The target is a bacterial virulence-associated protein.

Target sequence: MGIATNSSNQLANDFKEHFTGKLDEDTMKRTINTLETITEPQLKAATSYGASGSLASLVLYVKAQCNINGGKSFNGSAWGISFPGGGALFGDVYLADASSLDQLYSETTRFTFTATPVYTAFYFFDSKDNLLGHFQAGSVSTVAGAGSGSGSWS

Starting binder sequence: NEEEKEEKLDRLAEFVASPEGQNNPEYKELKRKFLANLDNPDGVRETFAEFLEFLKRKVPDFDEELYRELAEKFDKLPDAFVELLRRLAELEQQ

A model of the two together, with the target as the first chain:
Amino acid sequence: MGIATNSSNQLANDFKEHFTGKLDEDTMKRTINTLETITEPQLKAATSYGASGSLASLVLYVKAQCNINGGKSFNGSAWGISFPGGGALFGDVYLADASSLDQLYSETTRFTFTATPVYTAFYFFDSKDNLLGHFQAGSVSTVAGAGSGSGSWS
Amino acid sequence: NEEEKEEKLDRLAEFVASPEGQNNPEYKELKRKFLANLDNPDGVRETFAEFLEFLKRKVPDFDEELYRELAEKFDKLPDAFVELLRRLAELEQQ
């Protein structure tokens, strides 16, 4: 939807404007880049797997989990800005076009999250910042924000 | 060091996400205060400080040095945070 795409770009600009110099450079760069480059239509074209997860926020620090049904579990942590709280996530993991599930599991080292109280996404990257996949979920939480960090599947 | 800080932050986040944390009456009141002060940076600053005091009381091995670092960051961020929260709330309504 064009409104959602425009809102993501506005969020990236607002995040940059308000938090430059307040979070480390790498966190800022990866979060802004993710917010600028994602689109809803592109996110729905990939192979998907059912998944659940969780998100917990201490305002600047976030703990994230994503469990692919019948598969591996992602555990990660991030720095960013979000309303404190926690909640459960239910949705699907989508593979990026050039990626396999084995690559997602073995190559993920970094992630970015975006969240509202009703929707949360995780974007999984390798060490070269190539997108490997993403988790798109409905949520039952009060966490709202964005940030970037690291984690792995096990 | 950074790994030790992240482990301690993980424990705090696990508590906040847990049913024990989420259903705690003090946390629910703090959440209400955050929502009531979304356009008031001074109110957000006070509520962040109260939230950290809540965590200090509820998490058995709360690190005093980590507390001071978080409190300093919370004190410096309220105006920017209030603006981000307003923007996220507008995005949610779309």

Every structure and every binding effect described below was computed; none was measured.

### Trial 1: Y27F

For this binder, Y27F was predicted to help binding, and by a large margin. Binder residue 27 sits on helix 3. In the starting design, Y27 hydrogen-bonded to the backbone of target P84. F27 gave up that bond and lay against target P84 and G85 instead, while binder L70, on helix 5, came to rest on target W79. A likely reason is that a purely nonpolar ring suits this proline-glycine surface better than one carrying a hydroxyl that must be kept satisfied. The variant became the working design.

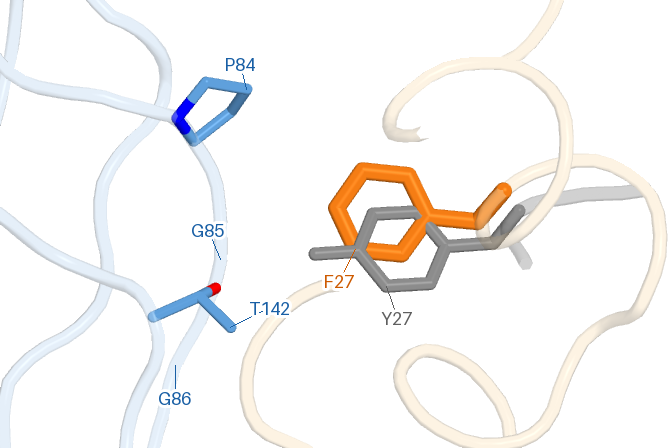
Y27F in close-up, with the old side chain in gray, the new one in orange and target residues P84, G85, G86 and T142 in blue. Throughout, dashed lines are the polar contacts of just the one model drawn; a bond that most other predictions lack is treated as absent in the text.

### Trial 2: D10N + R87M

With D10N + R87M, the binder was predicted to bind the target more avidly than the working design. On helix 1, D10 had hydrogen-bonded to target Y61 and paired its charge with target K63. N10 kept the hydrogen bond and the contact with K63 but lost the charge pairing, which binder E14 took up. On helix 5, R87 had only a marginal contact with target D14, whereas M87 reached both D14 and F19. The nonpolar methionine probably suits F19 better than arginine did, though the pair was never separated, so neither substitution can claim the gain. Both were carried forward.

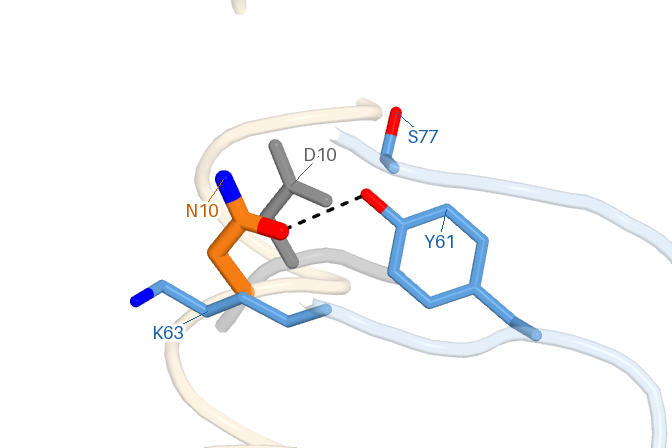
D10N in close-up, with target residues Y61, K63 and S77.

### Trial 3: N10L + L84I

In terms of predicted binding, N10L + L84I was a large step backward from the working design. N10 had been hydrogen-bonded to target Y61 and in contact with K63. L84, on helix 5, had nestled against target I81, S82 and F83. The model gave no reliable placement for either new side chain, so their contacts cannot be described. What can be said is that leucine has no polar group with which to replace N10's hydrogen bond, which may have contributed. The working design stayed as it was.

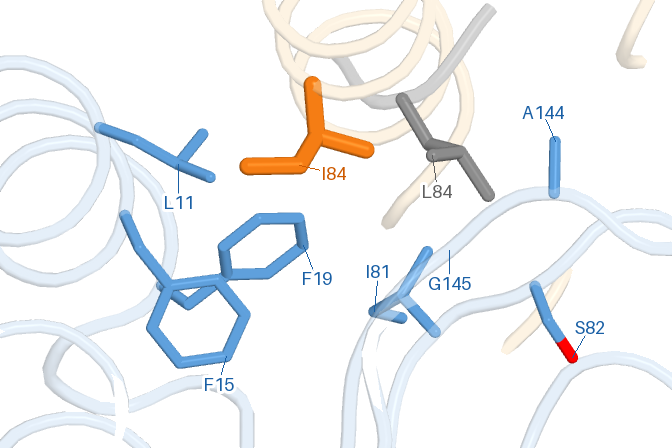
L84I in close-up, with target residues including F15, F19, I81 and S82.

### Trial 4: L9Q + E83T

If the binder took on L9Q + E83T, its engagement with the target would likely be impaired, and the predicted loss was large. On helix 1, L9 had rested on target Y61 and W79; Q9 kept only a faint contact with Y61. On helix 5, T83 preserved E83's hydrogen bond to target H18 but lost its contact with F19. The whole binder also shifted, and helix 1 lost binder E6's hydrogen bond to target S77 and binder A13's contacts with A56 and L58. Placing a polar side chain against two aromatic residues is a plausible cause, but the substitutions were made together. Neither was kept.

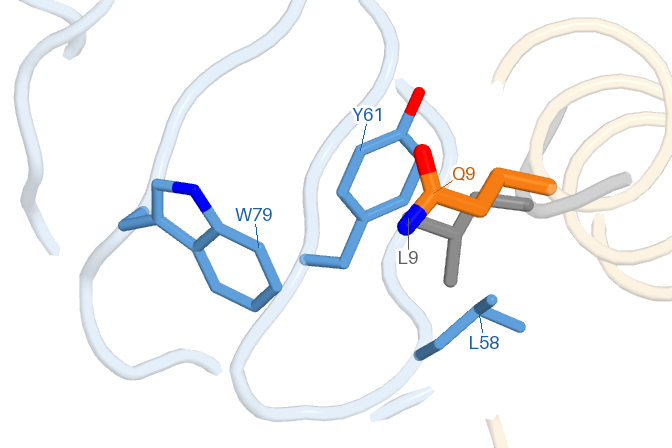
L9Q in close-up, with target residues L58, Y61 and W79.

### Trial 5: A17L + L70V

The predicted binding call for A17L + L70V was a loss, and a large one. A17, on helix 1, had sat against target A56. L17 touched S54, A56 and G86, yet its neighbor A13 lost A56 and L58, and binder E14 lost its salt bridge with target K63. On helix 5, the shorter V70 no longer reached W79. The larger side chain at 17 probably held helix 1 away from the surface, though L70V may share the blame. The working design was unchanged.

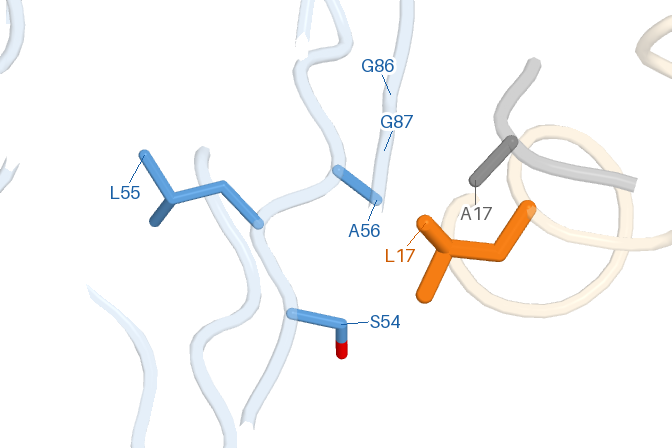
A17L in close-up, with target residues S54, L55, A56, G86 and G87.

### Trial 6: F34I

What F34I did to predicted binding was weaken it. On helix 3, F34 had lain against target P84. I34 touched both P84 and F83, so the local contact did not shrink. The losses came elsewhere: binder L70 and K73 both left target W79, and binder L88 left F83, although K73 picked up L60. Isoleucine lacks the flat aromatic ring that F34 offered the proline, which may explain part of the decline. F34 was retained.

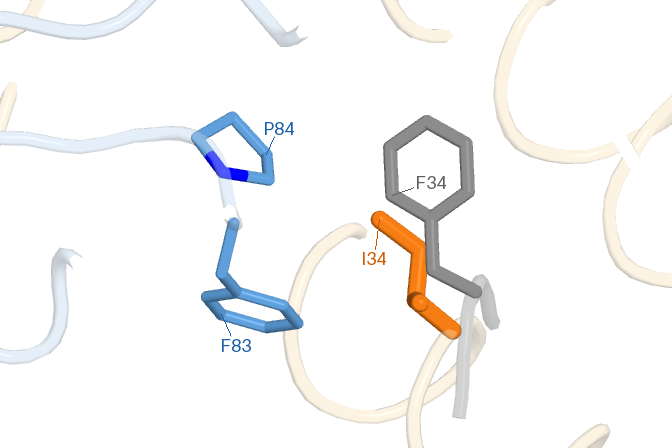
F34I in close-up, with target residues F83 and P84.

### Trial 7: F48M + K73P

For this binder, F48M + K73P was predicted to hinder binding severely. F48, on helix 4, had covered target V59; M48 made no lasting contact with the target. On helix 5, K73 had lain along target W79, while P73 touched L60 instead. Binder E14's salt bridge with K63 and binder E83's hydrogen bond to H18 also disappeared. Proline disrupts helices, so a distorted helix 5 is a reasonable suspicion, but the lost aromatic contact at 48 could matter as well. The variant was set aside.

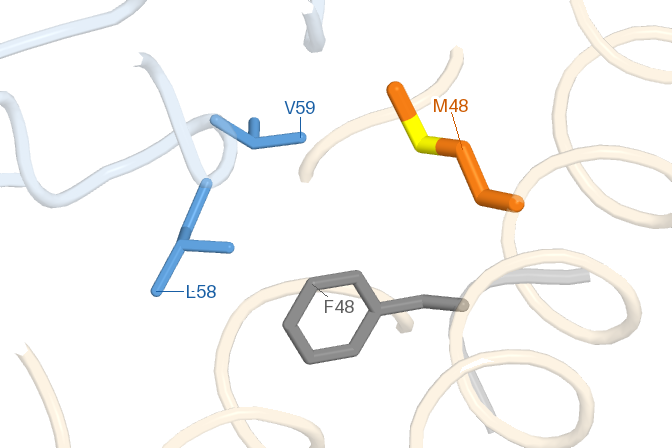
F48M in close-up, with target residues L58 and V59.

### Trial 8: L77A

With L77A, the binder was predicted to bind the target about as before. L77, on helix 5, had rested on target K22, and the much smaller A77 all but lost that contact. Since nothing else of note changed, the contact between leucine and this charged lysine was probably contributing little. With no predicted gain, the working design kept L77.

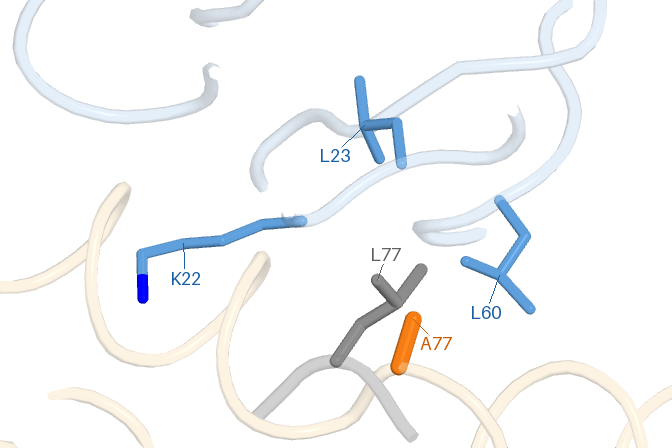
L77A in close-up, with target residues K22, L23 and L60.

### Trial 9: A17F + L70F

In terms of predicted binding, A17F + L70F was a step backward from the working design. F70 did well locally, touching target L58 and L60 as well as W79. F17, however, left A56 for S54, G86 and G87, while binder A13 lost A56 and L58 and binder E6 lost its hydrogen bond to S77. As with leucine at this position, the likely problem is bulk where helix 1 runs close to the target, although the pairing prevents certainty. Neither substitution was adopted.

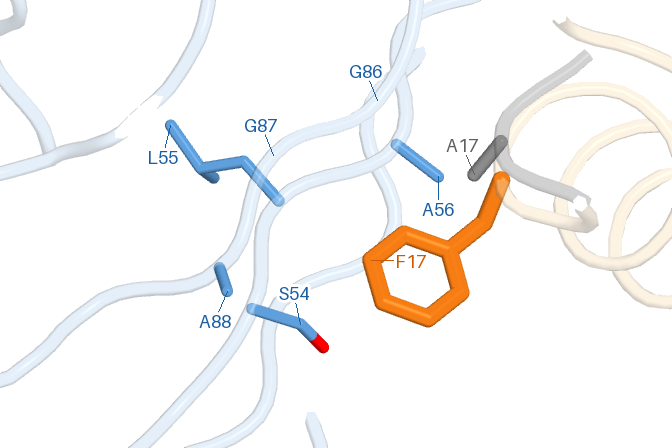
A17F in close-up, with target residues including S54, A56, G86 and G87.

### Trial 10: F34Y + K73W

If the binder took on F34Y + K73W, its engagement with the target would likely be greatly impaired. Before the change, F34 had met target P84 and K73 had met target W79. Neither new side chain was placed reliably, so the model does not show what replaced those contacts, and the cause remains open. Tyrosine does bring a hydroxyl to a position that had been wholly nonpolar. The working design stood.

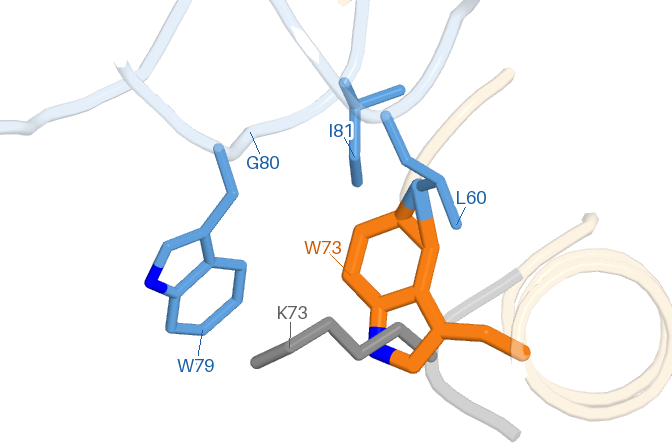
K73W in close-up, with target residues L60, W79, G80 and I81.

### Trial 11: A17R

The predicted binding call for A17R was a loss. This substitution was made alone, so the effect belongs to position 17. R17 formed a hydrogen bond to target S54 and still touched A56, but binder A13 lost both A56 and L58, and binder E14 lost its contact with K63. The new hydrogen bond evidently did not compensate. Size is the probable fault, since arginine, like leucine and phenylalanine, is far larger than alanine. A17 remained.

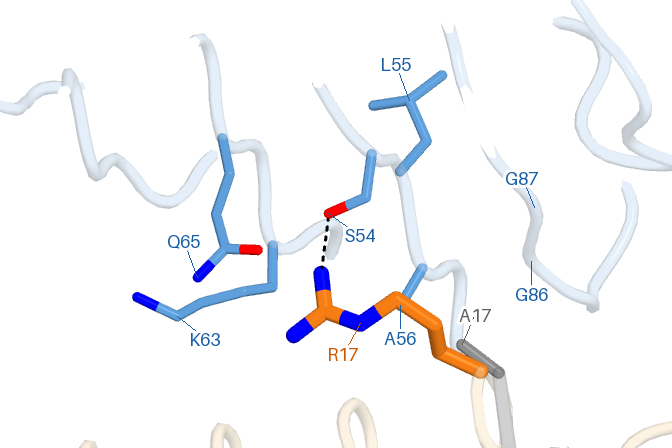
A17R in close-up, with target residues including S54, A56, K63 and G86.

### Trial 12: E6Q + L77K

What E6Q + L77K did to predicted binding was leave it roughly as it was. On helix 1, Q6 kept E6's hydrogen bond to target S77, which does not require a charged partner. On helix 5, K77 moved from target K22 to L23, perhaps because two lysines repel each other. Like L77A, this result suggests that position 77 is tolerant. The working design was not altered.

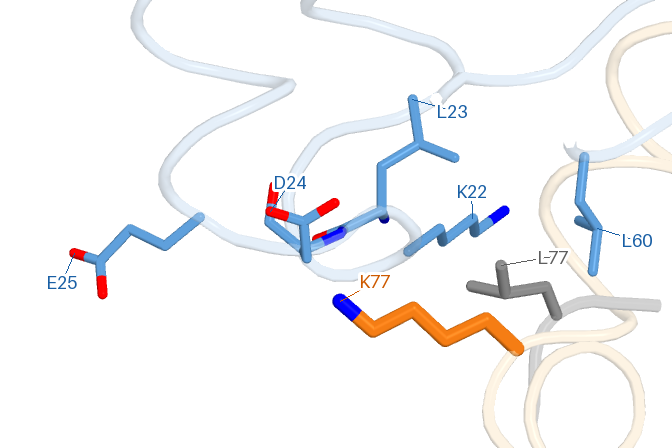
L77K in close-up, with target residues including K22, L23 and L60.

### Trial 13: E14D + Q22M

For this binder, E14D + Q22M was predicted to help binding. On helix 1, D14 preserved both the contact and the salt bridge that E14 had made with target K63. On helix 2, Q22 had hydrogen-bonded to the backbone of target G86; M22 gave up that bond but still lay against the glycine. A nonpolar side chain may be the better match there, but the contacts changed so little that they do not really explain the gain, nor show which substitution produced it. Both entered the working design.

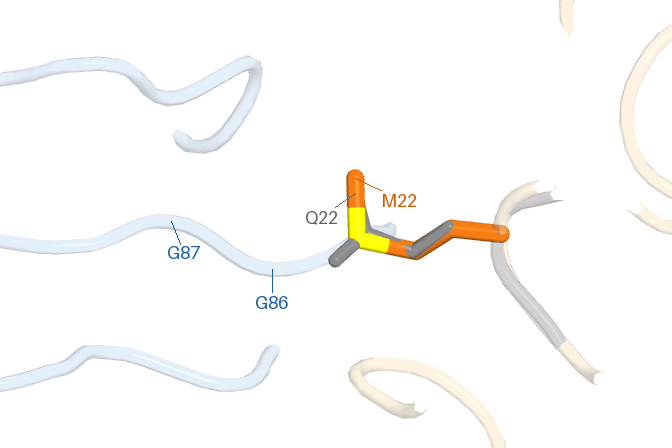
Q22M in close-up, with target residues G86 and G87.

### Trial 14: D14Q + A17M

With D14Q + A17M, the binder was predicted to bind the target far less avidly. Uncharged Q14 lost the salt bridge with target K63 and made no lasting contact. M17 left A56 for target A146, G147 and S148, as the whole binder moved. Binder N10 lost Y61 and K63, and binder E6 lost S77. A missing negative charge and added bulk could each have contributed, and the variant cannot separate them. Neither was kept.

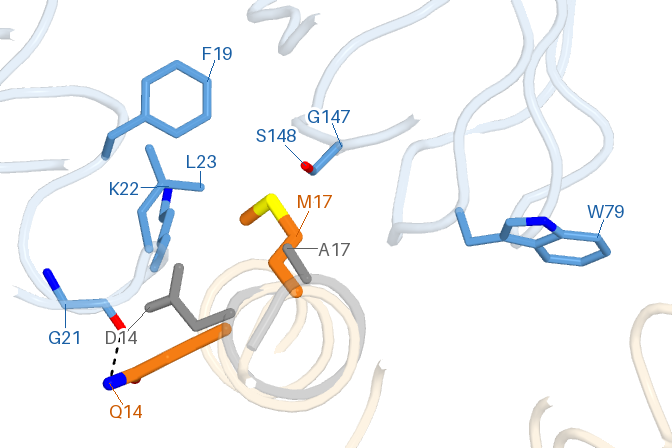
D14Q + A17M, with the old binder laid onto the new pose and target residues including K22, W79, G147 and S148.

### Trial 15: L55F + M87I

In terms of predicted binding, L55F + M87I was a large step backward from the working design. Binder L55, on helix 4, had only grazed target L58, and F55 found no lasting contact. On helix 5, M87 had covered target H18 and F19, whereas I87 reached neither. Binder F51 also lost L58, and binder F81 lost V59. Isoleucine is shorter than methionine, which may be why it fell short. The working design was retained.

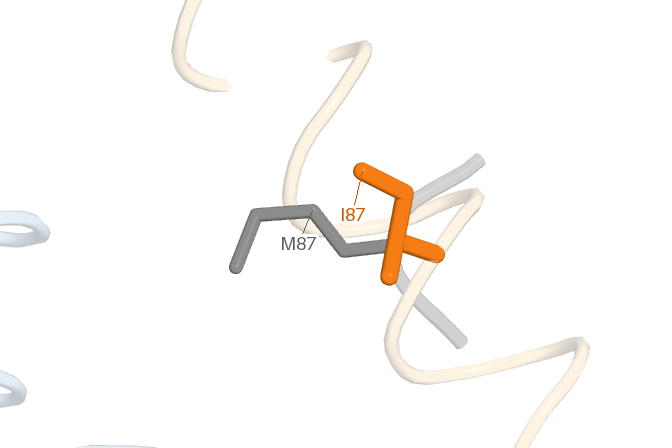
M87I, with the old binder laid onto the new pose and no target residue close enough to be drawn.

### Trial 16: F51M

If the binder took on F51M, its engagement with the target would likely be badly impaired. F51, on helix 4, had bridged target L58 and P84; M51 kept only P84. Binder F27 lost P84 and G85 as well, and binder L84 lost S82. With a single substitution, the loss can be assigned to position 51, where methionine was probably a poor replacement for a broad aromatic ring. F51 stayed.

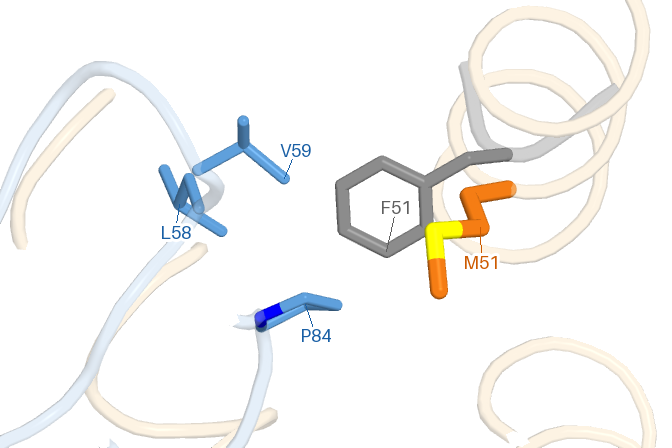
F51M in close-up, with target residues L58, V59 and P84.

### The final design

The best design overall was the variant from trial 13, which carries D10N, E14D, Q22M, Y27F and R87M. It was predicted to bind far better than the starting binder.

Final binder sequence: NEEEKEEKLNRLADFVASPEGMNNPEFKELKRKFLANLDNPDGVRETFAEFLEFLKRKVPDFDEELYRELAEKFDKLPDAFVELLRMLAELEQQ

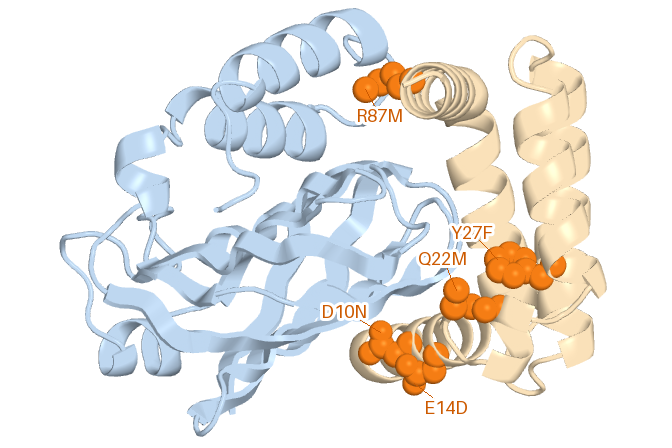
The whole final complex, with the target in pale blue, the binder in pale orange and the side chains that differ from the start as orange spheres.

### What this target wants from a binder

The predictions favor a largely nonpolar binder face with a few well-placed polar groups. Around target L58, V59 and P84, they favor aromatic side chains: phenylalanine at 27, 34 and 51, and probably at 48. Methionine at 51 and isoleucine at 34 each lost ground alone.

Helix 1 needs a small residue at 17. Arginine there was harmful by itself, and leucine, phenylalanine and methionine all appeared in losing pairs. Nearby, an acid at 14 suits target K63, asparagine at 10 can serve Y61, and leucine at 9 suits Y61 and W79, though the evidence for these three comes from paired substitutions.

On helix 5, methionine at 87 and leucine at 84 look favorable against the target's nonpolar patches, and lysine at 73 is best left alone, again with the doubt that pairs bring. Position 77 appears free to vary.

The things to avoid are bulk at 17, loss of the aromatic rings on helices 3 and 4, and, more tentatively, proline within helix 5. A new local contact is no guarantee of a gain: several variants made one while neighboring contacts fell away.